Biochemist: How does a small helical binder grip a surface that mixes greasy side chains with lysines and arginine? The target is a MarR-family DNA-binding transcriptional regulator from Flavobacteriaceae.

Target sequence: MKVEDILKTKATLSIKKKVLINLQLASAKTSSEMMSSLKSFDISAQQFNVLRILRGQEKKPANLNTIQERMVNKMSNTTRLIDKLIDKKLVERCICEENRRKIEVTITKEGLELLKKIDPEIKKLEENSTKNLSEIELKELNTLLEKLRS

Starting binder: SEIEESFIKEATEILSKIKEKIKQIKENIGNPDVDVDILEEELFSLFRQLSIPILIYVFQKEEEANQ

Here is the predicted structure of the unmutated complex.
Amino acid sequence: MKVEDILKTKATLSIKKKVLINLQLASAKTSSEMMSSLKSFDISAQQFNVLRILRGQEKKPANLNTIQERMVNKMSNTTRLIDKLIDKKLVERCICEENRRKIEVTITKEGLELLKKIDPEIKKLEENSTKNLSEIELKELNTLLEKLRS
Amino acid sequence: SEIEESFIKEATEILSKIKEKIKQIKENIGNPDVDVDILEEELFSLFRQLSIPILIYVFQKEEEANQ
Repeated sequence: MKVEDILKTKATLSIKKKVLINLQLASAKTSSEMMSSLKSFDISAQQFNVLRILRGQEKKPANLNTIQERMVNKMSNTTRLIDKLIDKKLVERCICEENRRKIEVTITKEGLELLKKIDPEIKKLEENSTKNLSEIELKELNTLLEKLRS
Repeated sequence: SEIEESFIKEATEILSKIKEKIKQIKENIGNPDVDVDILEEELFSLFRQLSIPILIYVFQKEEEANQ
């Protein structure tokens, strides 16, 4: 759907304004699709991100600071996210051998199994989200988006 | 004007969804079978969606003023 169709007027917008509107429309669409896919697995997008970070640790415990640094900015409740994941048995606390008061967490077998179920759905989502663009167009778009946010 | 009417229509539709989501969150506070974090993410997404008709409205009013 073109920007002009959304406006439902004959008013002309500058190309700069059209680009800014299209960025918000595209971001909202992809975010909504991701949330919808994850809802069927009973996890939030932020909970999913924590699980992926912990899988990347390859079973090595991670502390709260490590997880928070790898989350997107404005992550305010990393502790709450981890507590929810522990309640769901997807993450577990570990006792730090050097300091037993230090909280470290790892992904459980159940968490890894959940990610294996989610991975193909994410792959389908990525394919659907980009299906109208060729490989060349995707490379060009990525370059342009990097220039825009620099 | 068409600009105001379009904005009011789209904003009203999204605000209705926000009201429904707030009601759903209130009904499930303290419910162990419902992860309120998921509902809160959906609510934040609705507020982000509301920013789109607001941006369109502002841009259209700016174009109108420059004529």

Structural biologist: It has to bury hydrocarbon while accommodating charge. Every structure and binding change here is computed, not measured.

Biochemist: The first trial makes Asp35→Phe, Glu40→Trp, Glu42→Asp and Ile56→Phe in the binder. The acids pair with target Lys84, Lys88, Arg80 and Lys39; Ile56 touches target Leu7 and Ile21. Is binding predicted to drop?

Structural biologist: Yes, sharply, and no reliable pose emerges. Replacing salt-bridging acids with aromatic rings may contribute.

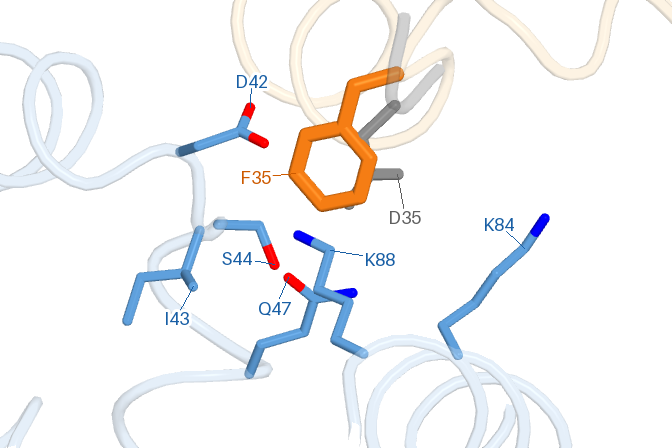
Asp35→Phe near target Gln47, Lys84 and Lys88, with the old side chain gray, the new orange and the target blue. Each close-up shows one of several predicted models, with close polar atoms joined by dashes; a bond that most other predictions lack is treated as absent in the text.

Biochemist: Binder Glu10 grazes target Ile6. What consequence does Glu10→Val have?

Structural biologist: Predicted binding strengthens. Val10 rests against target Leu7, as binder Phe7 now does, so hydrocarbon probably suits this patch better than charge. This becomes the parent sequence.

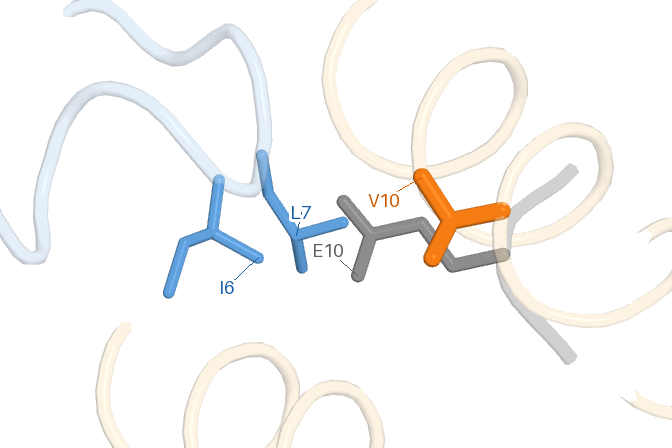
Glu10→Val beside target Ile6 and Leu7.

Biochemist: What's the verdict on Glu42→Met, Ile52→Tyr, Leu55→Tyr and Gln60→Tyr? The originals meet target Met35/Lys39, Gln24/Leu25, Ile21 and Thr9/Leu13, respectively.

Structural biologist: Very unfavourable in the prediction. Tyr52 gains a hydrogen bond to target Gln24's backbone, but the Lys39 salt bridge disappears, and the bulky rings may shift the fit.

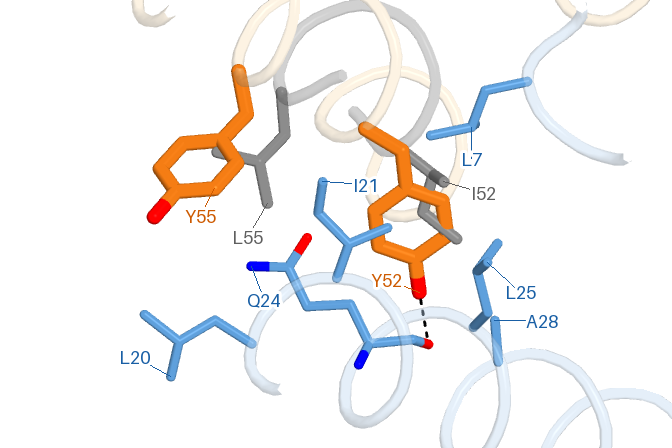
Ile52→Tyr and Leu55→Tyr near target Ile21, Gln24 and Leu25.

Biochemist: Binder Ile38 lies against target Asp42, Ile43 and Ser44. Would Ile38→Val be preferred?

Structural biologist: No, the parent sequence is predicted to bind better. Valine, one carbon smaller, loses Asp42, suggesting this loop needs isoleucine's reach.

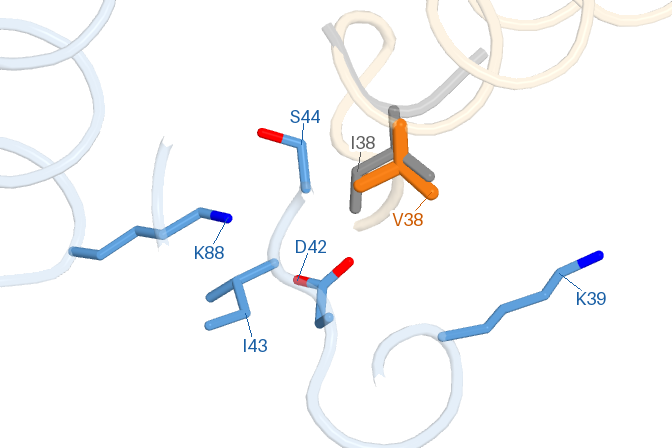
Ile38→Val beside target Asp42, Ile43 and Ser44.

Biochemist: Assume Phe59→Met, Glu62→Asp and Glu63→Asn. Phe59 covers target Lys17, Leu20 and Ile21; both glutamates pair with Lys17. Does predicted binding fall?

Structural biologist: Yes, steeply, leaving no trustworthy pose. Shortening one acid and neutralizing the other could loosen the hold on Lys17, though the ring is lost too.

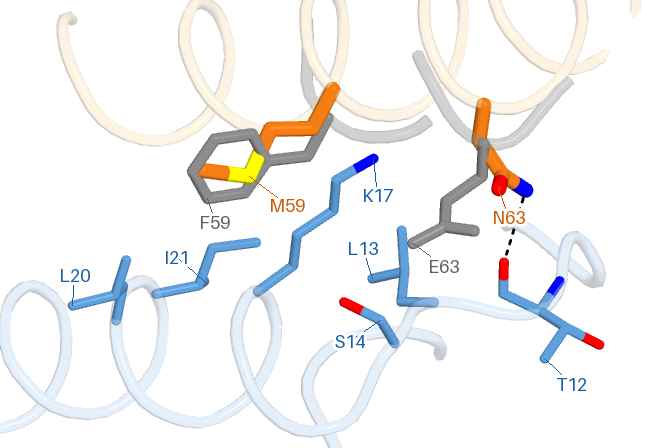
Glu63→Asn and Phe59→Met near target Ser14, Lys17 and Ile21.

Biochemist: What follows from Val36→Leu, Ser45→Arg, Tyr57→Asn and Glu63→Pro? Val36 skims target Arg80 and Lys84, Ser45 touches target Met35, Tyr57 brushes target Leu7, and Glu63 engages target Ser14 and Lys17.

Structural biologist: Predicted binding becomes much weaker, and the placement is uncertain. Proline removes a charge and can disrupt the helix, but no mutation is isolated.

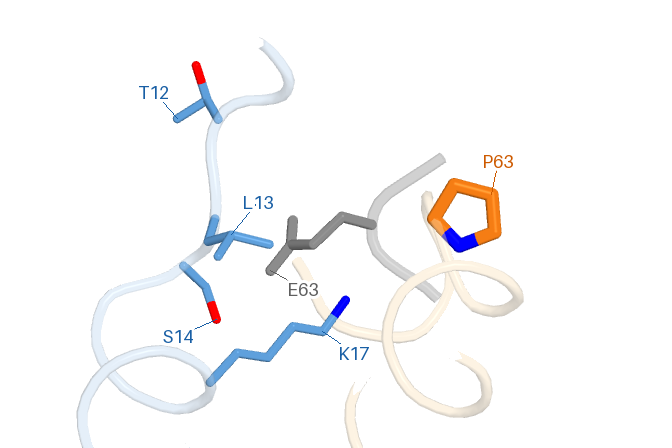
Glu63→Pro near target Leu13, Ser14 and Lys17.

Biochemist: How would you judge Arg48→Met, Ile52→Tyr, Ile56→Gln and Glu63→Asp? Arg48 hydrogen-bonds to target Ser27 and Ser31, the isoleucines cover target Leu25, Leu7 and Ile21, and Glu63 pairs with target Lys17.

Structural biologist: Strongly unfavourable for predicted binding, with no dependable pose. Polar glutamine in a greasy patch is one plausible cause.

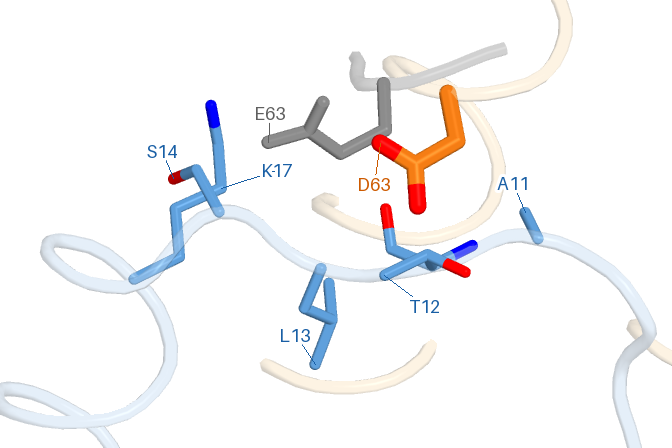
Glu63→Asp, overlaid on the parent sequence's pose, near target Ser14 and Lys17.

Biochemist: Would Ser45→Leu, Arg48→Tyr, Leu55→Ser and Gln60→Leu beat the parent sequence? The originals contact target Met35, Ser27/Ala28/Ser31, Ile21 and Thr9/Leu13, respectively.

Structural biologist: Yes, this variant is predicted to bind better. Leu45 spreads over target Ala28, Ser31, Ser32 and Met35, and Tyr48 over Gln24, Ser27 and Ala28. Leu60 keeps its neighbours, while Ser55 hardly makes contact. Broader coverage of the target helix probably helps. All four carry forward.

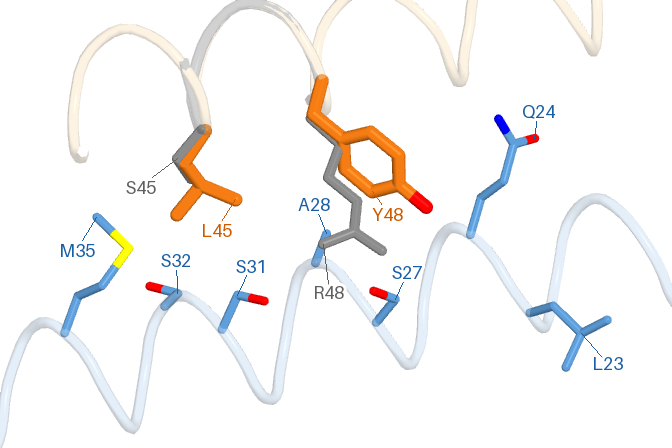
Arg48→Tyr and Ser45→Leu along target Gln24, Ala28 and Met35.

Biochemist: Suppose Asp35→Asn, Glu41→Gly, Leu60→Ile and Glu63→Ser. Asp35 pairs with target Lys84 and Lys88, Glu41 hydrogen-bonds to target Ser44, Ala45 and Gln46, Leu60 touches target Thr9 and Leu13, and Glu63 pairs with target Lys17. Is a drop expected?

Structural biologist: Yes, binding is predicted to drop. Asn35 still hydrogen-bonds to target Gln47, and Ile60 trades Leu13 for Ala11. Losing the three acids' salt bridges and hydrogen bonds likely outweighs binder Asp37's new pairing with Lys84.

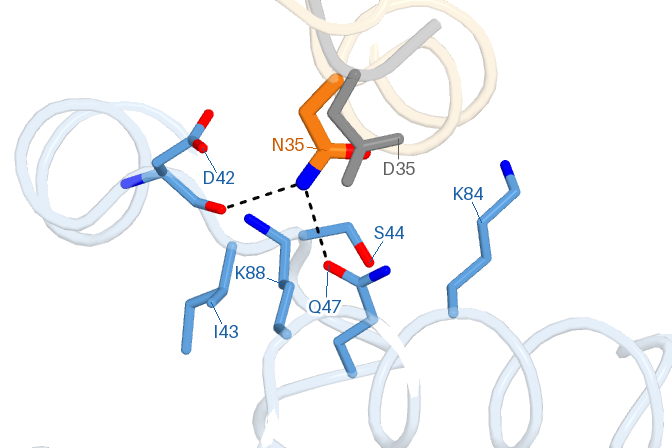
Asp35→Asn near target Asp42, Gln47, Lys84 and Lys88.

Biochemist: Binder Tyr48 lies across target Gln24, Ser27 and Ala28. What does Tyr48→Gln do?

Structural biologist: Modelled binding weakens. Glutamine hydrogen-bonds to Ser27 but loses Gln24, suggesting that the ring's coverage is worth more than that bond.

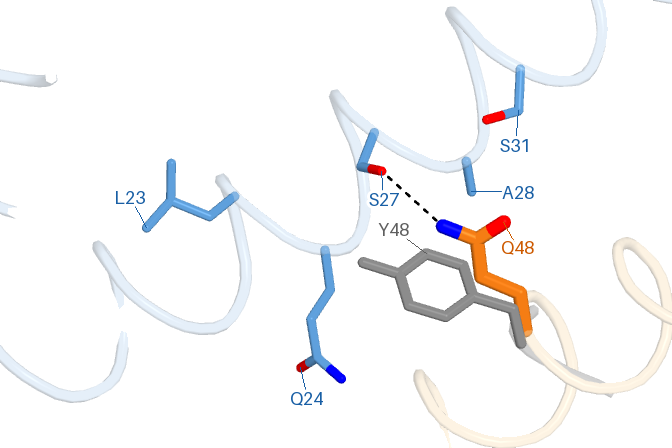
Tyr48→Gln beside target Gln24, Ser27 and Ala28.

Biochemist: In this parent sequence, Glu40 only grazes target Arg80. Your verdict on Glu40→Ser?

Structural biologist: Neutral; predicted binding is about flat. Serine makes no lasting contact, so the glutamate apparently contributes little. The parent sequence stays.

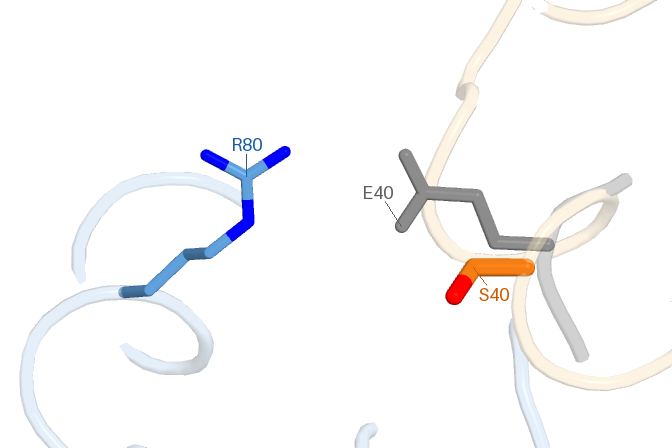
Glu40→Ser near target Arg80.

Biochemist: Is a variant with Ser6→Ile, Glu41→Val and Tyr48→Phe preferable? Ser6 hydrogen-bonds to target Leu7's backbone, Glu41 to target Ser44, Ala45 and Gln46, and Tyr48 covers target Gln24, Ser27 and Ala28.

Structural biologist: No, the parent sequence is predicted to bind far better. Ile6 touches target Ile6, Val41 touches target Met35, and Phe48 loses Gln24. Nonpolar replacements cannot supply Glu41's hydrogen bonds, which may explain part of this.

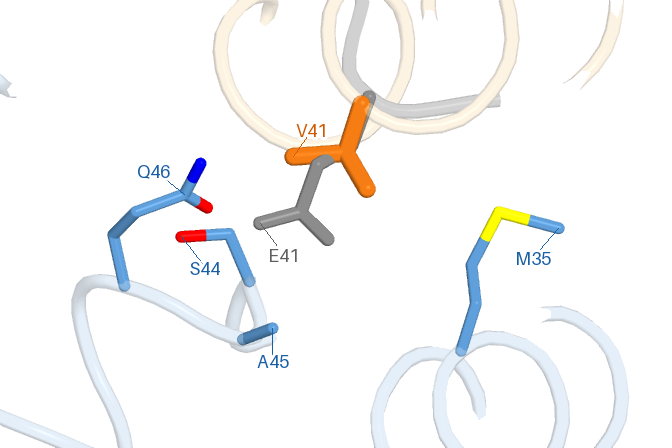
Glu41→Val near target Met35, Ser44, Ala45 and Gln46.

Biochemist: Assume Phe7→Trp, Asp35→Phe, Asp37→Pro and Phe59→Tyr. The phenylalanines touch target Leu7 and Lys17/Ile21, Asp35 pairs with target Lys84 and Lys88, and Asp37 skims target Arg80. Does predicted binding decline?

Structural biologist: Yes, greatly, and no convincing pose remains. Every variant lacking Asp35 has fared worse, hinting that its charge matters, though it never changes alone.

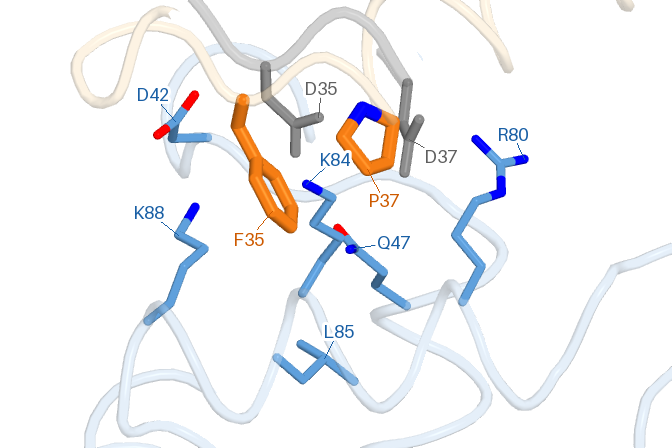
Asp35→Phe and Asp37→Pro near target Arg80, Lys84 and Lys88.

Biochemist: What results from Ser6→Arg, Lys9→Glu and Pro53→Ala? Ser6 hydrogen-bonds to target Leu7, Lys9 sits near the like charge of target Lys8, and Pro53 brushes Leu7.

Structural biologist: Predicted binding becomes stronger. Arg6 touches target Ile6 and hydrogen-bonds to Lys8's backbone, Glu9 meets target Met1, and Ala53 stays marginal. Relieved repulsion and a more regular helix could both help. This is the new parent sequence.

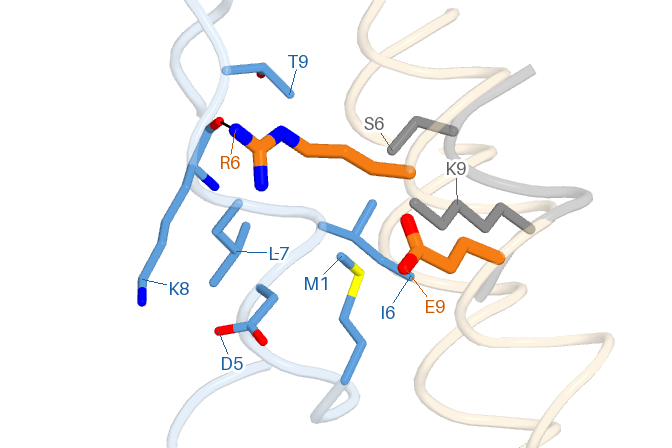
Ser6→Arg and Lys9→Glu near target Met1, Ile6 and Lys8.

Biochemist: Binder Glu5 has no persistent target contact. How does Glu5→Lys rate?

Structural biologist: Neutral, with computed binding roughly level. Lysine finds no steady partner either, which probably makes the charge reversal unimportant. It isn't kept.

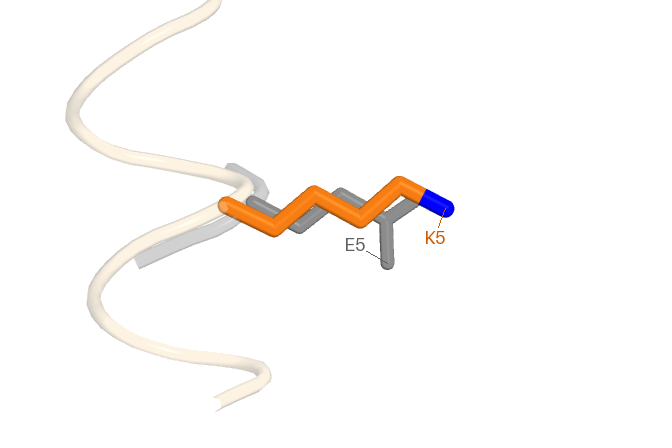
Glu5→Lys, with no target residue close enough to draw.

Biochemist: Binder Val10 now nestles against target Met1, Lys2, Val3 and Ile6. Would Val10→Glu be preferred?

Structural biologist: No, the parent sequence is predicted to bind better. Glutamate loses those contacts, again suggesting that this patch favors hydrocarbon.

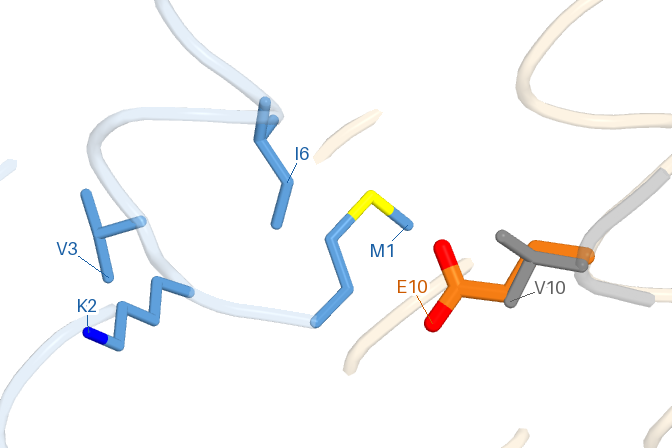
Val10→Glu near target Met1, Lys2, Val3 and Ile6.

Biochemist: Which design is best overall, and what does this target want?

Structural biologist: The best carries Ser6→Arg, Lys9→Glu, Glu10→Val, Ser45→Leu, Arg48→Tyr, Pro53→Ala, Leu55→Ser and Gln60→Leu. It is predicted to bind far better than the start, with a confidently modelled interface.

Final binder: SEIEERFIEVATEILSKIKEKIKQIKENIGNPDVDVDILEEELFLLFYQLSIAISIYVFLKEEEANQ

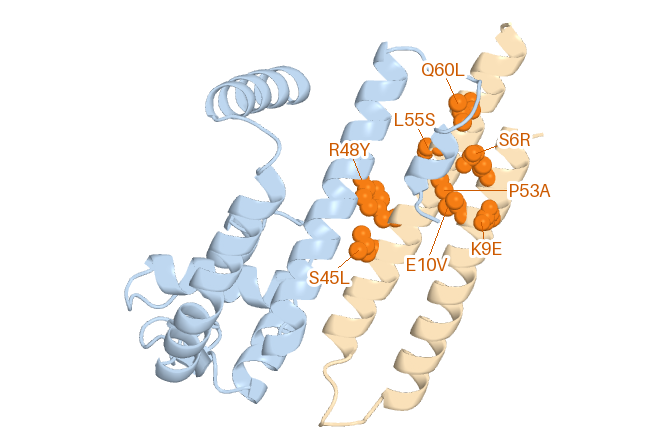
The whole final complex, target pale blue and binder pale orange, with side chains that differ from the start as orange spheres.

Structural biologist: The predictions favor broad packing flanked by well-placed acids. Single mutations support binder Val10 against the target's N-terminus, Ile38 against its loop, and Tyr48 along its helix. Less directly, they favor nonpolar binder Leu45, Ile52, Ile56, Phe59 and Leu60. They also favor keeping binder Asp35 by target Lys84 and Lys88, Glu41 by the Ala45 and Gln46 backbone, Glu42 by Lys39, and Glu62 and Glu63 by Lys17. Binder positions 5 and 40 look tolerant. The changes to avoid are glutamate at binder position 10, smaller side chains at 38 or 48 and, judging only from combined mutations, stripping those acids or crowding the interface with extra rings.